The target is a Cytochrome C Planctomycete-type domain-containing protein from a Terriglobia bacterium.

Target sequence: MRLALFLFAAPLFAKVNFVRDVKPILETYCVRCHGDERAMKHFRVDRKEWAMRRITPGNPDDSTLYLSAKTGFMPPGPEKIPPERLETLRRWIAEGARWPKNLQLRPAPR

Starting nanobody, numbered sequentially along the chain: DVQLVESGGGLVQPGGSLRLSCAYSGSSYRLLAVDWYRQAPGKERELVAGINVAGTNYADSTNYADSVKGRFTISRDSAKNTVYLQMNSLKPEDTAVYYCNAYFRRGTQLYGYWGQGTQVTVSS

Structure prediction before any mutation:
Amino acid sequence: MRLALFLFAAPLFAKVNFVRDVKPILETYCVRCHGDERAMKHFRVDRKEWAMRRITPGNPDDSTLYLSAKTGFMPPGPEKIPPERLETLRRWIAEGARWPKNLQLRPAPR
Amino acid sequence: DVQLVESGGGLVQPGGSLRLSCAYSGSSYRLLAVDWYRQAPGKERELVAGINVAGTNYADSTNYADSVKGRFTISRDSAKNTVYLQMNSLKPEDTAVYYCNAYFRRGTQLYGYWGQGTQVTVSS
Repeated sequence: MRLALFLFAAPLFAKVNFVRDVKPILETYCVRCHGDERAMKHFRVDRKEWAMRRITPGNPDDSTLYLSAKTGFMPPGPEKIPPERLETLRRWIAEGARWPKNLQLRPAPR
Repeated sequence: DVQLVESGGGLVQPGGSLRLSCAYSGSSYRLLAVDWYRQAPGKERELVAGINVAGTNYADSTNYADSVKGRFTISRDSAKNTVYLQMNSLKPEDTAVYYCNAYFRRGTQLYGYWGQGTQVTVSS
């Protein structure tokens, strides 16, 4: 009851924030294999200009980053992106996929 | 079943130009992205240029490797189901087999395909 009230208030006041909400997801699940140190399949998501080749702002269903995560194709192996984090990525893309200028991602510690 | 066919490779002198084509087929598939890669003998395959082909409601997004910026241009002609790589001011170090790699959506499924490659040789 009180928790539901706070949950309703949060969506009305905040868009998905890249640094707070998206960066941890990408650093945890994507950048280890698709970053500066390693670019598996020669594809990078650690910098905005390369990541936007896989992101169609405003359209998650046409964004290969989201589709590969949603279908479980990426990341390979048993560690998959949890559904709530997938929804965060979807919302971020639907809201325009804002990415702060000159912010490069780094792999999260295991 | 999607087919990708590269064409337009060949022998050219330094400073010359070539236009590579990546033609695709598959009427039930929606093209999402095309990348051009190249591989020189004894080297790893490297990304050269890419395009995110958003629908007409969004501008296409392109990016280029630093070694080709200002010389190469990727573009799309959706009416001909073709993506182009215009290569100007070619250098001997651009010599490689060039591959297109394309991603499609059909329903909720994502598909990726590679072409067979086309040789580009820049030599006097």

All structures and binding outcomes here are computational estimates, and none has been measured.

What happens when D35M replaces the binder's CDR1 aspartate, which forms salt bridges with target R53 and R54?

The mutant comes out far behind the starting design in the prediction, with no reliable placement on the target. Methionine is uncharged, so the two arginines probably lose an important partner.

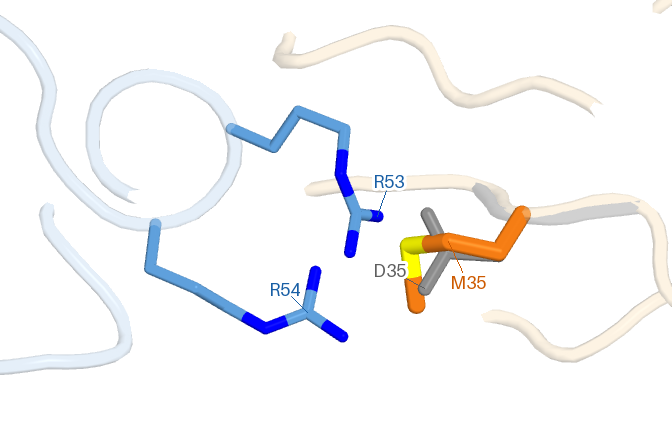
D35M on the earlier pose, with the old side chain gray, the new one orange, and target R53 and R54 blue. In every panel, a dashed line is a polar contact in that particular model; the text follows the consensus of the predictions, so the two can differ.

How do Y58F and R105H fare together? Binder Y58 in CDR2 has no stable contact, while R105 in CDR3 pairs with target D62, hydrogen-bonds to the D61 backbone and rests against L67.

The prediction puts this pair far behind, and the starting design remains the incumbent. No dependable pose emerges. A shorter, mostly neutral histidine may miss D62, but the loss of the tyrosine hydroxyl could also matter.

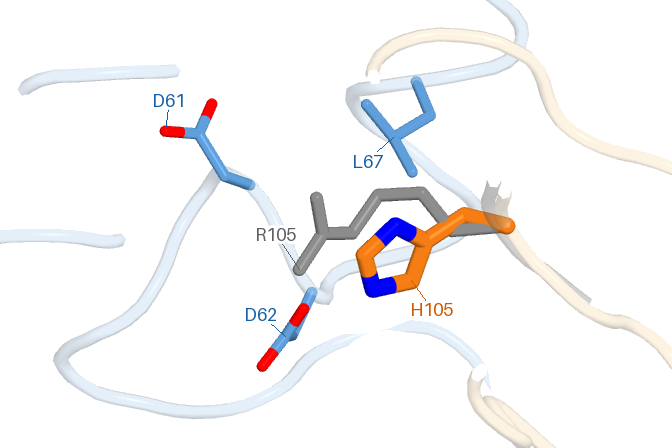
R105H on the earlier pose, beside target D61, D62 and L67.

What about A33N with G55R? Binder A33 in CDR1 only grazes target R53 and R54, and G55 in CDR2 makes no lasting contact.

This mutant comes out ahead in the prediction and becomes the incumbent. Binder N33 hydrogen-bonds to target T64 and the R53 backbone and lies against target R54. Binder R55 bonds to the target's I55 backbone and lies along T56 and P57. Both seem to put underused positions to work, though neither can be credited alone.

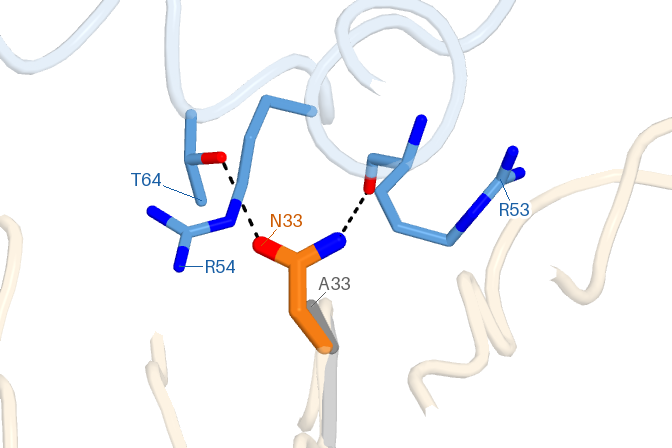
A33N with target R53, R54 and T64.

Where do L32Y and D35E lead? In the binder's CDR1, L32 rests on target D62 and T64, and D35 now pairs with target R54.

They leave the mutant far behind in the prediction, without a convincing pose, and are dropped. Glutamate keeps the negative charge, so its extra length, the tyrosine's bulk or both may spoil the fit.

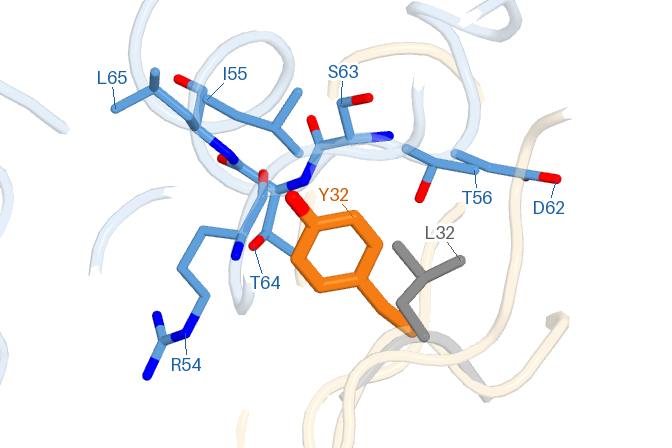
L32Y on the earlier pose, among target R54 to T56 and D62 to L65.

What follows from G50S and N52E in CDR2? Binder G50 brushes target R53, while N52 lies against R53 and hydrogen-bonds to T56 and the backbones of R53 and I55.

The pair falls far behind in the prediction and is not kept. There is no trustworthy complex to inspect, but glutamate cannot donate hydrogen bonds as asparagine does, which may undo the backbone contacts. The serine's part is unknown.

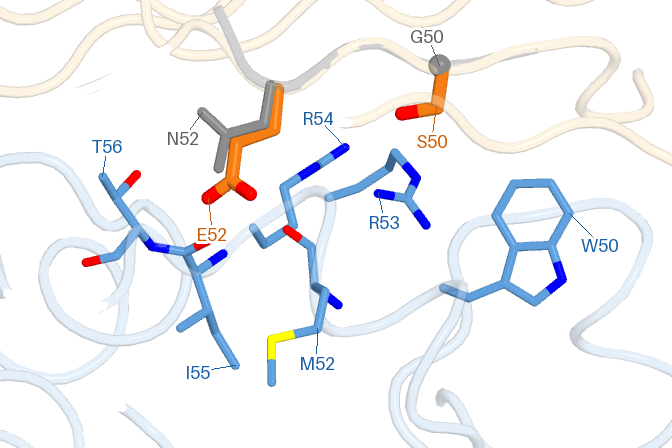
N52E and G50S on the earlier pose, with target W50 and M52 to T56.

What do A54R and T108E bring? Binder A54 in CDR2 touches target D62, and T108 in CDR3 just reaches target K70 and T71.

Together they come out ahead in the prediction, and both carry forward. Binder R54 spans target T56 and D62, while E108 forms a salt bridge with target K70. Binder R55 loses its bond to target I55. Broader contact and the new charge pair plausibly outweigh that loss, in unknown shares.

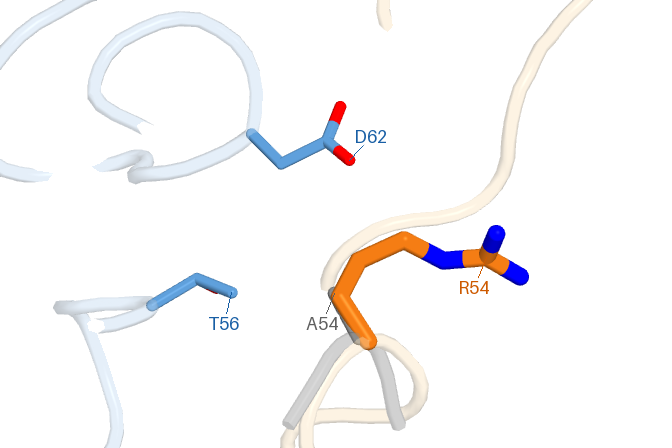
A54R with target T56 and D62.

How does G50V do, at the CDR2 glycine that hardly meets target R53?

Valine comes out ahead in the prediction and joins the incumbent. It nestles against target F43, W50 and R53, and binder framework residue L47 gains contact with target M40. A compact hydrophobic side chain probably fills space beside the aromatic rings. Binder D35 gives up its salt bridge to target R53 but keeps the one to target R54.

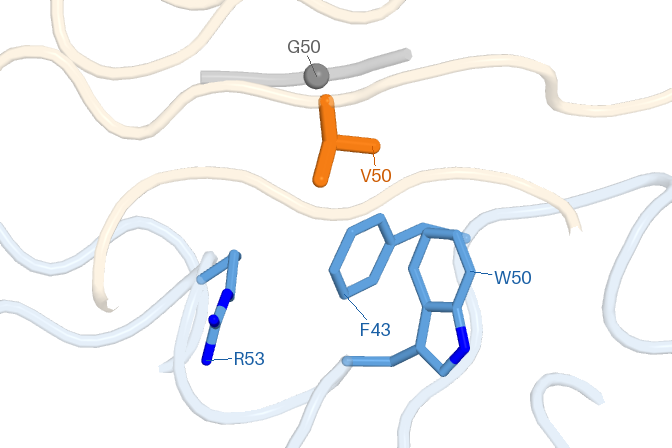
G50V with target F43, W50 and R53.

What if L32W enlarges the CDR1 leucine that sits against target D62?

The prediction places this mutant far behind, with no credible pose, so leucine stays. Tryptophan is probably too bulky here, a reading that also fits the earlier mutant containing L32Y.

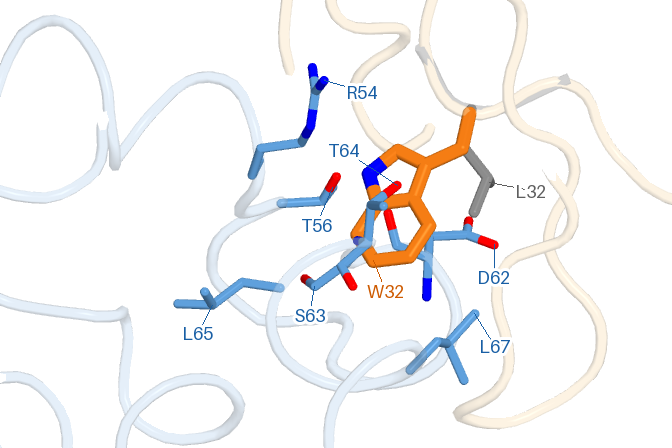
L32W on the earlier pose, near target R54, T56, D62 to L65 and L67.

And A59Q, at a CDR2 alanine whose backbone hydrogen-bonds to target R53?

It comes out far behind in the prediction and is discarded, having found no reliable pose. The contacts do not explain this, since glutamine could offer the same backbone bond.

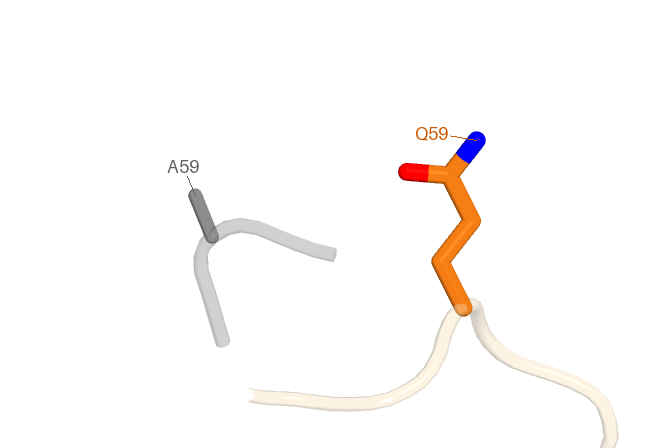
A59Q on the earlier pose, with no target residue close enough to draw.

What is the effect of R54S with R105I? Binder R54 lies against target T56 and D62, and binder R105 engages target D61, D62 and L67.

The mutant comes out about level in the prediction, so the incumbent stands. Binder S54 touches the same neighbors, but I105 only skims target L67, and the salt bridges from binder positions 105 and 108 disappear. New contacts, including binder R30 with the target's D61 backbone and binder Y103 with target F73, may compensate. Neither replaced arginine appears indispensable.

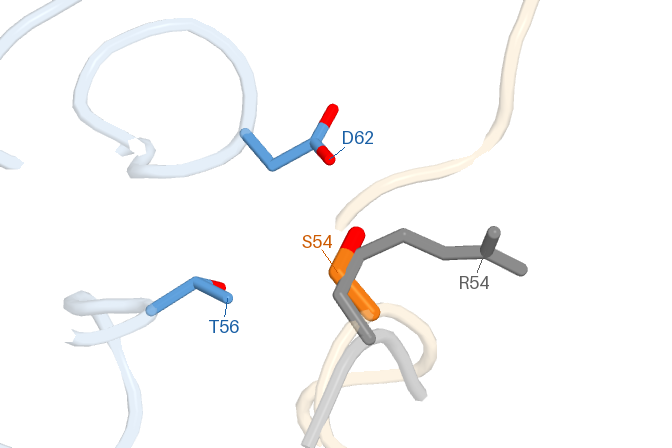
R54S with target T56 and D62.

How does N33E combine with V50G? Binder N33 hydrogen-bonds to target T64 and the R53 backbone, and V50 sits against target F43, W50 and R53.

This combination lands behind in the prediction and is set aside. Binder E33 forms salt bridges with target R53 and R54 and still bonds to T64, but G50 loses the aromatic contacts, and framework E44 and R45 lose their bonds to target K41. Undoing the valine's gain may explain the decline, so the glutamate's own effect is unclear.

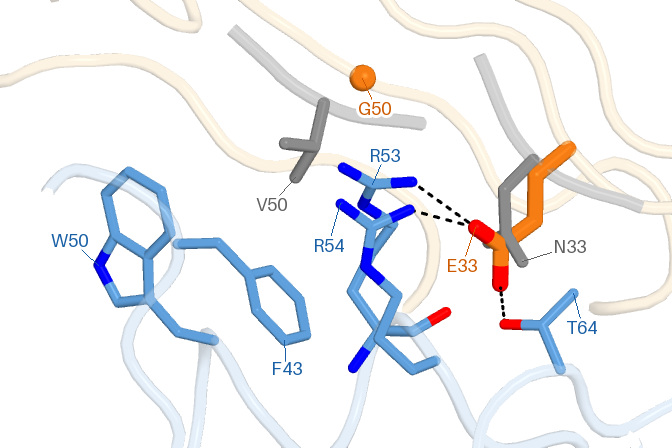
N33E and V50G with target F43, W50, R53, R54 and T64.

What comes of D35W and V50E, which replace the binder's salt bridge partner for target R54 and its valine beside target F43, W50 and R53?

The mutant trails far behind the incumbent in the prediction and has no dependable pose. Either replacement could be responsible: one swaps an acid for a large ring, and the other puts a charge against aromatic side chains.

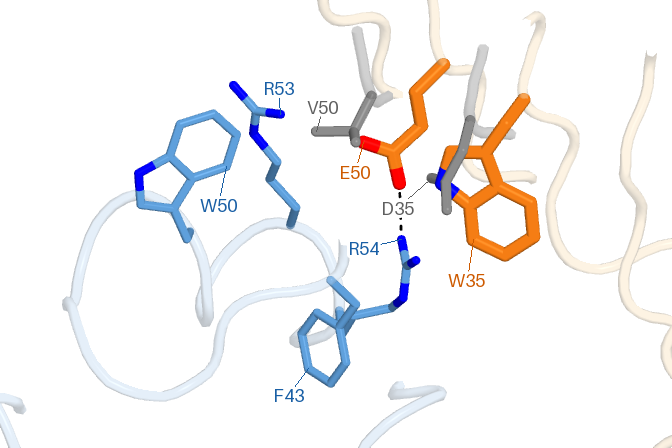
V50E and D35W with target F43, W50, R53 and R54.

Does R30Y change anything, at the CDR1 arginine that forms a salt bridge with target D62?

Mutant and incumbent finish roughly even in the prediction, and arginine is retained. Tyrosine still rests against D62 and hydrogen-bonds to it, suggesting that a neutral donor can stand in for the charge.

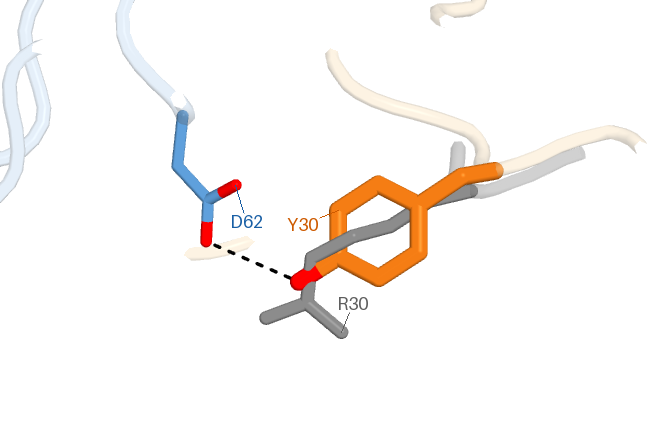
R30Y with target D62.

What happens with R55Y and L110S? Binder R55 bonds to the target's M52 backbone and lies on T56 and P57, close to the like charge of R53. In CDR3, L110 covers target T64, L67 and S68.

The pair comes out far behind in the prediction and is not adopted. The nanobody docks differently: Y55 has no stable contact, while S110 hydrogen-bonds to the target's H42 backbone and R54. Losing the leucine's hydrophobic contact, the arginine's contacts or both may unsettle the previous arrangement.

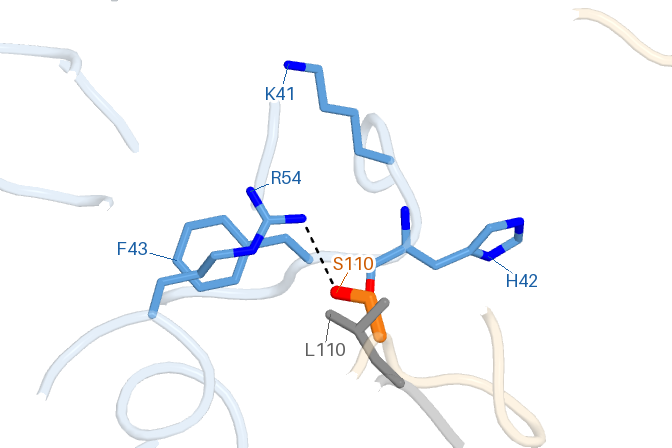
L110S with target K41, H42, F43 and R54, with the old binder laid onto the new pose.

What does N52E do alone, replacing the binder amide that bonds to target T56 and the R53 and I55 backbones?

It ends far behind in the prediction, with no convincing placement, and asparagine stays. Here glutamate needs no accompanying G50S to do harm. A longer, charged side chain that cannot donate hydrogen bonds likely suits this stretch of backbone poorly.

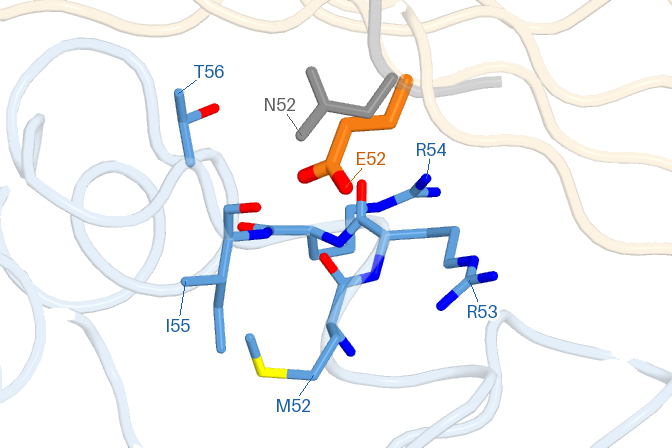
N52E on the earlier pose, beside target M52 to T56.

How do D35S and Y103I fare, where binder D35 pairs with target R54 and Y103 in CDR3 leans on target T64?

In the prediction they fall far behind, leaving the incumbent in place. No reliable pose is found. Removing the acid is a plausible cause, as with D35M, though losing the aromatic ring may contribute.

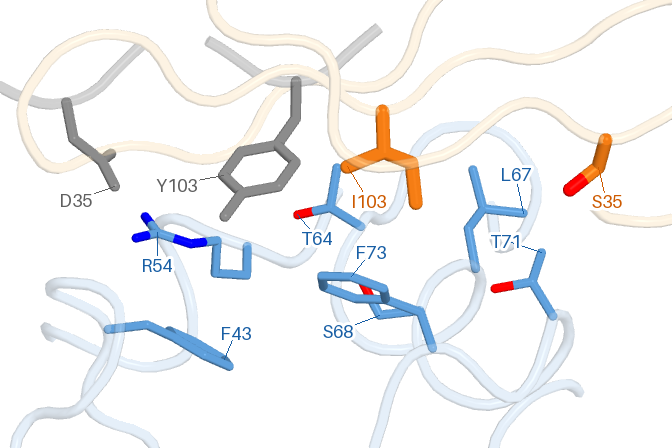
Y103I and D35S with target F43, R54, T64, L67, S68, T71 and F73.

What about N52A with R54P in CDR2? Binder N52 hydrogen-bonds to target R53, I55 and T56, and binder R54 touches target T56 and D62.

This mutant comes out far behind in the prediction, lacks a trustworthy pose and is dropped. Alanine cannot make the amide's bonds, and proline may distort the loop. Since serine was tolerated at binder position 54 alongside R105I, simply losing that arginine seems a less likely cause.

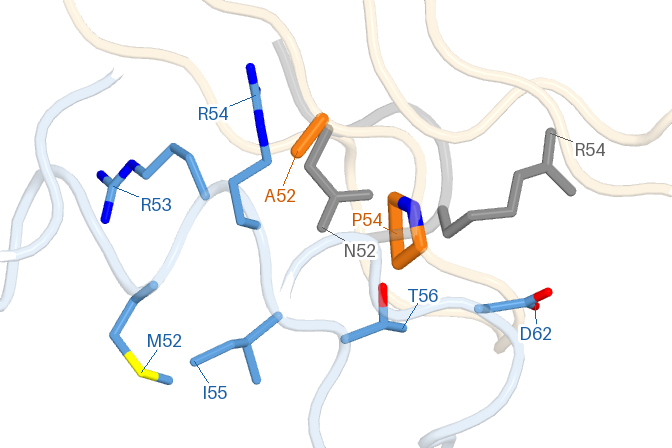
N52A and R54P on the earlier pose, with target M52 to T56 and D62.

Which design is best overall?

The nanobody carrying A33N, G50V, A54R, G55R and T108E comes out far ahead of the start in the prediction, with a confidently modelled interface.

Its sequence: DVQLVESGGGLVQPGGSLRLSCAYSGSSYRLLNVDWYRQAPGKERELVAVINVRRTNYADSTNYADSVKGRFTISRDSAKNTVYLQMNSLKPEDTAVYYCNAYFRRGEQLYGYWGQGTQVTVSS

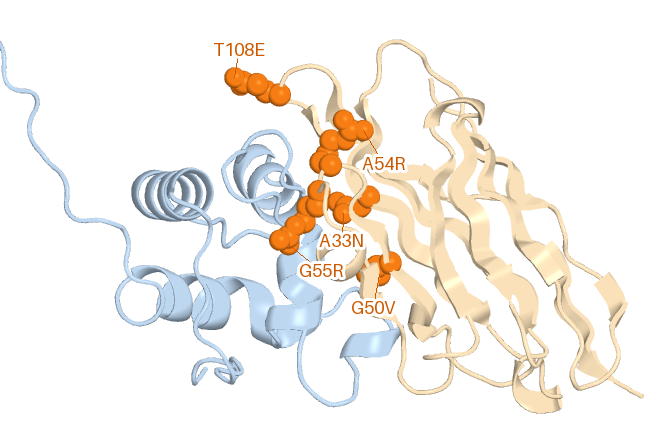
The whole final complex, with the target pale blue, the binder pale orange and the side chains that differ from the start as orange spheres.

What does this target want from a binder?

The predictions favor aspartate at binder position 35 to meet target R54, asparagine at 52 to bond with the neighboring target backbone, and a compact hydrophobic residue such as valine at 50 against target F43 and W50. Single replacements support all three, as well as keeping binder L32 and A59.

With evidence only from paired replacements, they also favor hydrogen-bonding N33, long R55 along target T56 and P57, and hydrophobic L110 over target T64, L67 and S68. Binder R54 and E108 help as a pair, though positions 54, 105 and 30 each tolerate some change.

The changes to avoid, going by the predictions, are large aromatics at binder position 32, removing the acid at 35, losing the amide at 52, glutamine at 59 and returning to glycine at 50. Extra salt bridges do not guarantee better predicted binding when hydrophobic contact is given up.